Side-chain substitutions in an antibody Fv directed at a PqqD family protein

A glutamate on a β-strand marked the middle of the site studied here, offering a binder both its charged side chain and its backbone. The target was a PqqD family protein from unclassified Acidobacteriota, and the binder was an antibody Fv. All structures, and every gain, loss or retention of binding, were computed rather than measured.

Target sequence: MSAPAPVFWQKNPALAWREIDGETIIISPNDSVMHELNDTGSFLWKNIDGRKSAAELAELLVENYEVTPDIALSDTQALLEEMASRKLLVTVPATLGVSP

Starting design: VH: QVQLVQSGAEVKKPGASVKVSCKASGYTFTDYKINWMRQAPGQGLEWMGWIDPEDGETTYADKFQGRVTFTLDTSISTAYMELSRLRSDDTAVYYCAREDSPDDDPSLALKIWGQGTLVTVSS VL: DVVMTQSPLSLPVTLGQPASISCRSSQSSRWFSNSKITHWYLQKPGQSPQLLIYLGRIRFSGVPDRFSGSGSGTDFTLKISRVEAEDVGVYYCMQVPQLPRTFGQGTKLEIK

The two are predicted to dock like this:
Amino acid sequence: MSAPAPVFWQKNPALAWREIDGETIIISPNDSVMHELNDTGSFLWKNIDGRKSAAELAELLVENYEVTPDIALSDTQALLEEMASRKLLVTVPATLGVSP
Amino acid sequence: QVQLVQSGAEVKKPGASVKVSCKASGYTFTDYKINWMRQAPGQGLEWMGWIDPEDGETTYADKFQGRVTFTLDTSISTAYMELSRLRSDDTAVYYCAREDSPDDDPSLALKIWGQGTLVTVSS
Amino acid sequence: DVVMTQSPLSLPVTLGQPASISCRSSQSSRWFSNSKITHWYLQKPGQSPQLLIYLGRIRFSGVPDRFSGSGSGTDFTLKISRVEAEDVGVYYCMQVPQLPRTFGQGTKLEIK
């Protein structure tokens, strides 16, 4: 079974956001909805830059938290899916994004 | 000076409708959502919903869905709240408030409030 | 709906003494919290509510520095270091992240 081509994750450019005490507040102005990420969510948010896949983001969790690679990957995928469902993220195909 | 000025007090019978106006001045009306709240005598604040003057999109709290309608007249920078099929427990002061814009300060705070409109529903 | 529970509901205070008002949210999530996205309003007698503290800790323009806000997780606190007569009124916390937006029940601060 071949793996699908990786995609990179990018913050939705329509959002406003700021950091307070190391934690991120995100505002979806069209919906008038706010999101506050906890410590781990804020860490991943800071590292989402259009240049990293889910696997690369999970590696950052392993490097910075006491977590196994399998758990880090499943947690990162779950968080990215939840962020995407809230319209906080968009994907950028790896072949069209900025070179790694 | 940024302000919101609401219409005057109203007395209604059960089953009637009321329409409260909220006139904005001192800013670009279409840049900021208007939220509506109410406060029954001696009670706390209750959020009713918001309207976006840019495109007319509305969100209503479920409790008011089907009875409340938010509308606009952008030519006079005015928002309206209409509540239908009034009951005695709709007696309250109704407030409009301007929601903070992400361009100013991304907080969604209600920084500017109207003076309130007392609506009394009595038989 | 997210329930915001305030404590106490009635707060008699001697002039010049500190006051503290708690607010608790009924909801948290695995990745998201609301400790910093709660706003505080003061409604003085006979007036409209006015913004006091937003984003859990930022004083609105013109609010004296004796007011401060803090919180973590689902618990938030408004503190007044030295109560003055003009602080009388009802204090409300408001959660913004979830629709419908909801207020706490209010805390009535009175000078005893």

Binder residues carry the prefix H: (heavy chain) or L: (light chain), and target residues carry none. Numbering is sequential along each chain. Each round was compared with the parent, the best design up to that point, and substitutions were carried forward only where stated.

In round 1, L:K36S was predicted to bind more weakly. The lysine, in CDR-L1, had formed salt bridges with E23 and E36 while lying against I20 and D21. Serine is short and neutral, so it probably could not engage this acidic patch, although the variant could not be placed reliably.

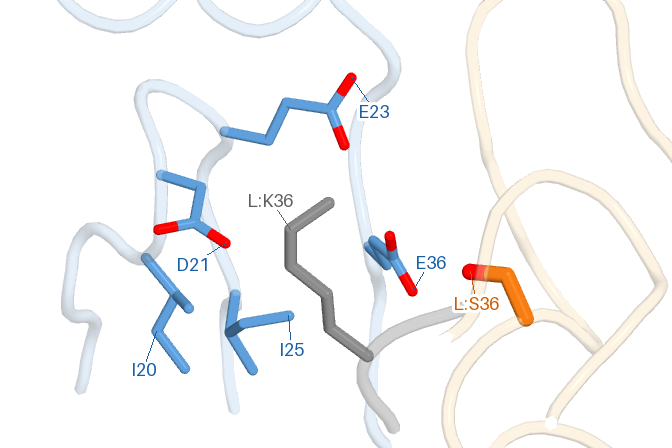
L:K36S laid onto the parent's pose, with the old side chain gray, the new one orange, and target I20, D21, E23, I25 and E36 blue. Each close-up shows one of several predicted models, with close polar atoms joined by dashes; the text counts only contacts that most of the models share.

Round 2 combined H:P102K with L:I37F and was less likely to bind, by the model. The CDR-H3 proline had rested on I27 and P29, and the CDR-L1 isoleucine on I25, M34, H35 and E36. No dependable complex emerged. Either a charge beside nonpolar residues or a bulky ring against the strand could have been responsible.

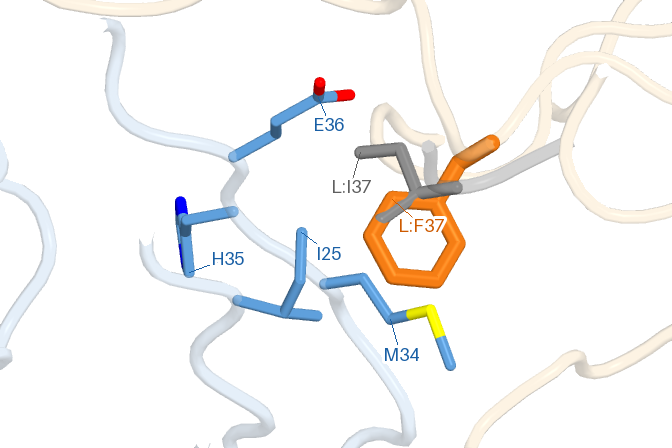
L:I37F beside target I25, M34, H35 and E36.

With L:R30Q and L:K36N, round 3 was predicted to bind worse. Neutral amides replaced the CDR-L1 arginine that paired with D75 and the lysine that paired with E23 and E36. Lost charge complementarity was a plausible cause, but the new contacts remained uncertain.

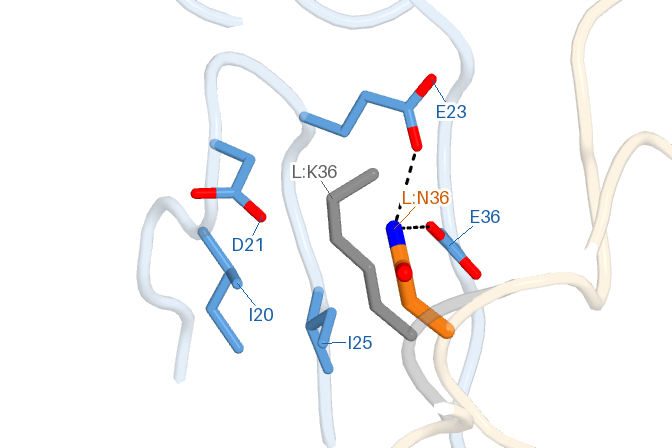
L:K36N among target I20, D21, E23, I25 and E36.

Round 4 introduced H:K33Q and H:P102V, and predicted binding weakened. The CDR-H1 lysine had hydrogen-bonded to S32 and the backbone of P29. Glutamine may have been too short to do so, or valine may have loosened a loop that proline constrained; no trustworthy structure distinguished these explanations.

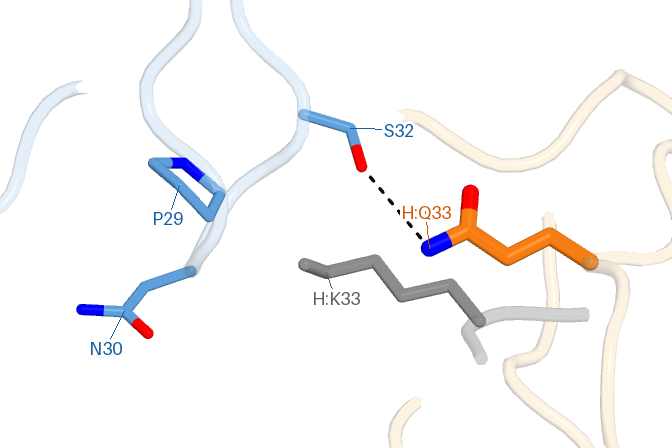
H:K33Q near target P29, N30 and S32.

In round 5, H:D105A with L:R57K was predicted to bind about as well as the parent, which was retained. Lysine preserved the CDR-L2 salt bridge to D21. Alanine gave up the CDR-H3 salt bridge to R18, and L:I37 lost a backbone hydrogen bond to E36, suggesting that neither interaction was essential.

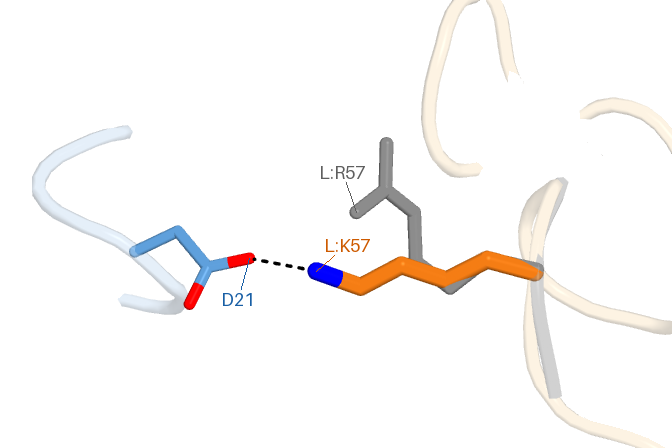
L:R57K and target D21, with the parent laid onto the variant's pose.

The round 6 variant, H:W50Q with L:L55T, was less likely to bind, by the model. The CDR-H2 tryptophan had covered D31 and S32, and the CDR-L2 leucine had met R18 and I20. Smaller, more polar replacements presumably offered less packing surface, though their positions were unresolved.

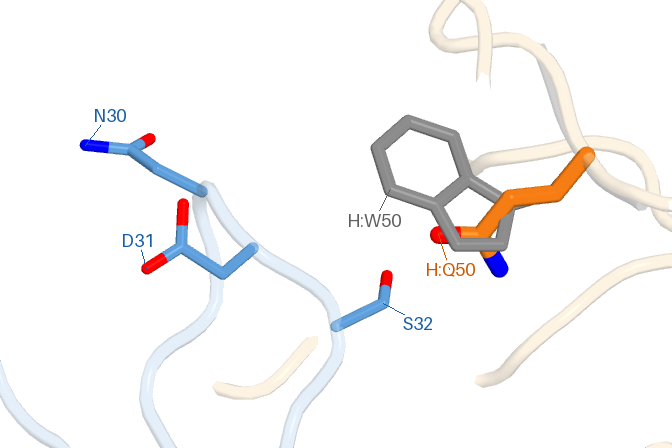
H:W50Q laid onto the parent's pose, near target N30, D31 and S32.

Round 7 paired H:W50E with L:R101P and was predicted to bind worse. Glutamate may have been repelled by D31, while proline could not donate the hydrogen bond that the CDR-L3 arginine had made to the S32 backbone. Both readings rested on the parent's structure, since the variant found no convincing orientation.

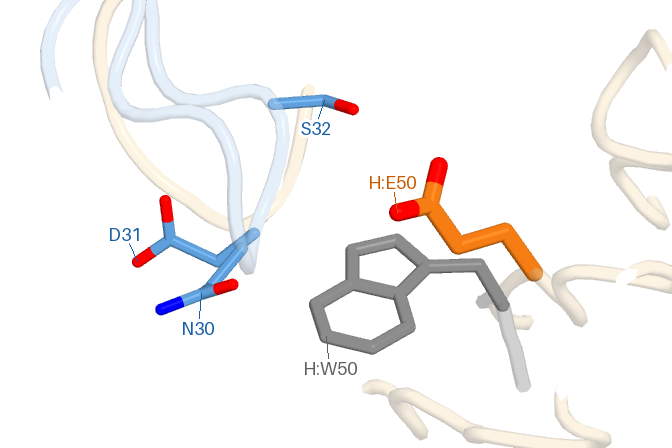
H:W50E beside target N30, D31 and S32.

H:K33M and L:S33T, in round 8, gave an Fv predicted to bind more weakly. Methionine could not reproduce the lysine's hydrogen bonds to P29 and S32. The CDR-L1 serine had bonded to E36 through both backbone and side chain, an arrangement that threonine's extra methyl might have crowded. The resulting geometry was uncertain.

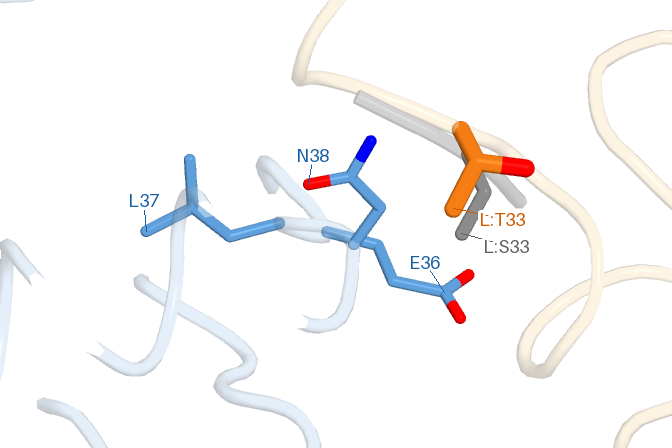
L:S33T alongside target E36, L37 and N38.

Round 9 tested H:P102E with L:R101Y, and the model rated binding less likely. A charge replaced the proline next to I27 and P29, and a rigid ring replaced the arginine that reached the S32 backbone. Without a reliable complex, neither could be singled out.

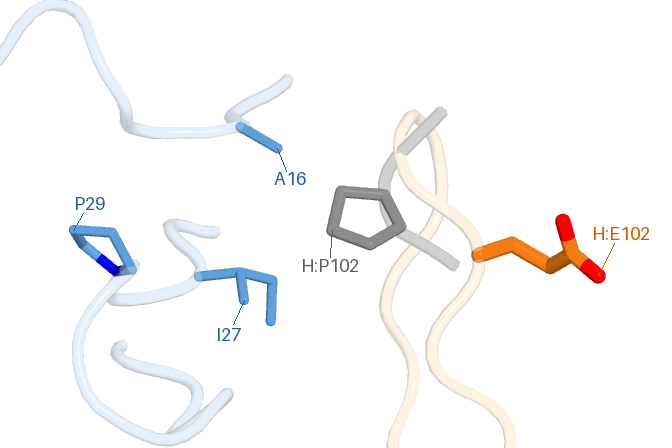
H:P102E near target A16, I27 and P29.

In round 10, L:K36R was predicted to bind more tightly and became the parent. Arginine formed salt bridges with D21 and E23, where lysine had paired with E23 and E36, and its backbone still bonded to E36. Its broad guanidinium group probably suited the spread of acidic groups. Elsewhere, L:W31 gained contact with A78, while L:S33 and L:I37 lost hydrogen bonds to E36.

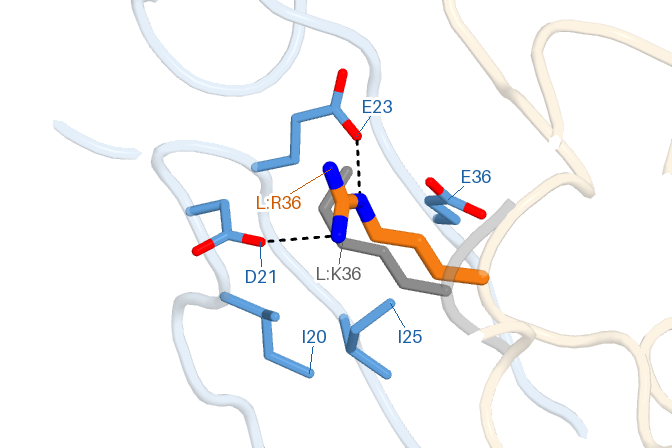
L:K36R among target I20, D21, E23, I25 and E36.

Round 11 added H:P102M and L:P97F; the variant was predicted to bind far better, and both were kept. Direct contacts did not explain this: methionine made no persistent contact, and the CDR-L3 phenylalanine only grazed V33 and M34, as proline had. Removing the prolines may have let the loops resettle, since L:V96 gained a backbone-to-backbone hydrogen bond with M34 and L:L55 now lay against that residue.

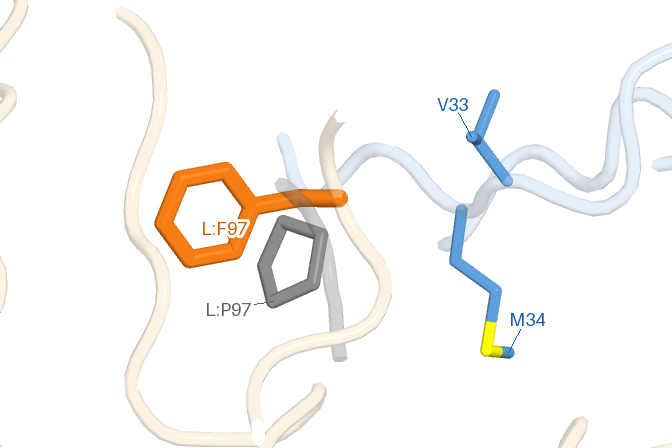
L:P97F beside target V33 and M34.

With H:P106F and L:I37T, round 12 was predicted to bind more tightly and was carried forward. The CDR-H3 proline had touched only I27, whereas phenylalanine spread across A16, W17, R18, I25 and I27. Threonine kept M34 and H35 but released I25 and E36. H:M102 also settled onto I27 and P29, and H:D105 lost its salt bridge. Broader nonpolar burial probably helped, although neither substitution was tested alone.

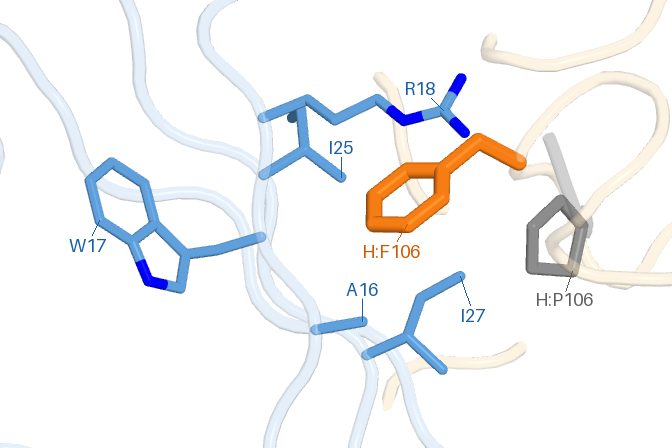
H:P106F with target A16, W17, R18, I25 and I27.

Round 13, combining L:S29L with L:F97Y, was predicted to bind far worse. In CDR-L1, leucine forfeited the serine's hydrogen bond to E82 and scarcely reached R86, while tyrosine remained at the fringe of V33 and M34. L:W31 lost A78, L:F32 lost M83 and L:T37 lost H35, suggesting a shift of CDR-L1 that either substitution might have caused.

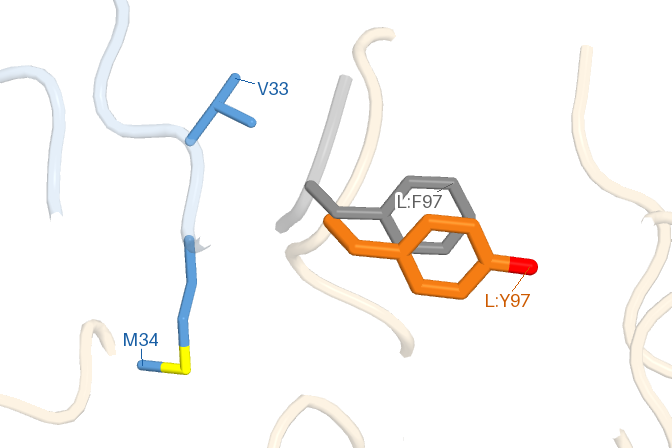
L:F97Y beside target V33 and M34.

In round 14, L:R30S was predicted to bind more weakly. Serine kept the backbone hydrogen bond to N38 but lost the salt bridge to D75, and the neighbouring aromatics slipped from A78 and M83. The arginine therefore appeared to help hold the loop against the helix, consistent with round 3.

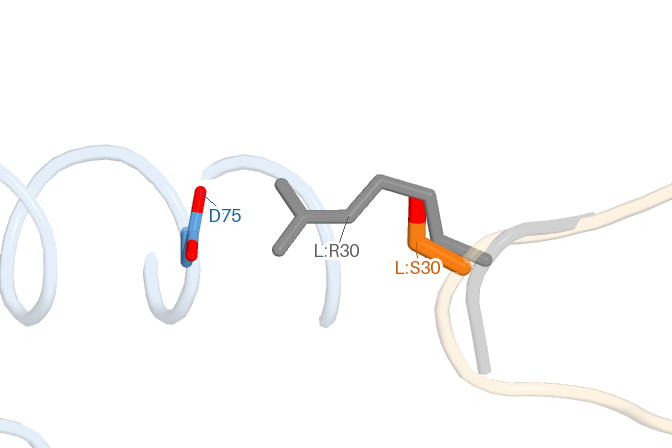
L:R30S near target D75.

Round 15 brought H:W50H and L:F32L together, and binding was less likely, by the model. Histidine only brushed N30 and D31, which tryptophan had covered. The CDR-L1 phenylalanine had nestled among H35, L37, E82, M83, R86 and L88, of which leucine retained only L37. Either smaller side chain may have left its site underfilled.

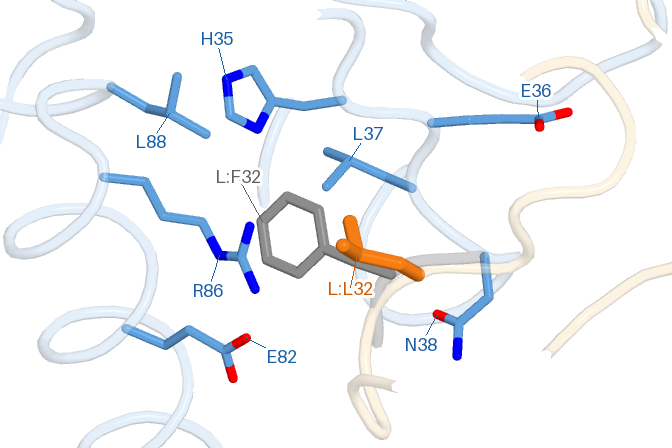
L:F32L with target H35, E36, L37, N38, E82, R86 and L88.

The best design overall came from round 12. It carried H:P102M, H:P106F, L:K36R, L:I37T and L:P97F, had a confidently modelled interface, and was predicted to bind far better than the start.

Final design: VH: QVQLVQSGAEVKKPGASVKVSCKASGYTFTDYKINWMRQAPGQGLEWMGWIDPEDGETTYADKFQGRVTFTLDTSISTAYMELSRLRSDDTAVYYCAREDSMDDDFSLALKIWGQGTLVTVSS VL: DVVMTQSPLSLPVTLGQPASISCRSSQSSRWFSNSRTTHWYLQKPGQSPQLLIYLGRIRFSGVPDRFSGSGSGTDFTLKISRVEAEDVGVYYCMQVFQLPRTFGQGTKLEIK

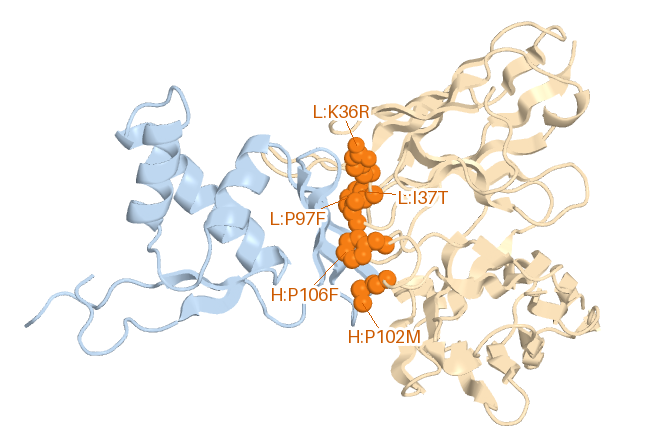
The final complex, with the target pale blue, the binder pale orange and the side chains that differ from the start as orange spheres.

Taken together, the predictions favored a CDR-L1 whose backbone paired with E36 and N38, flanked by positive charges: arginine at L:36 for the acidic patch of D21, E23 and E36, and arginine at L:30 for D75. These side-chain preferences were the best supported, because single substitutions isolated them. Paired substitutions suggested large aromatics at L:32 between strand and helix, at H:106 over I25 and I27, and at H:50 against D31. The preferred design also had methionine at H:102 together with phenylalanine at L:97, packing around M34, and hydrogen bonds from L:S29 to E82 and from H:K33 and L:R101 to S32. The predictions disfavored short neutral residues at L:30 and L:36 and, less certainly, charges at H:102, smaller side chains at H:50 or L:32, and added bulk at L:29, L:33 or L:37.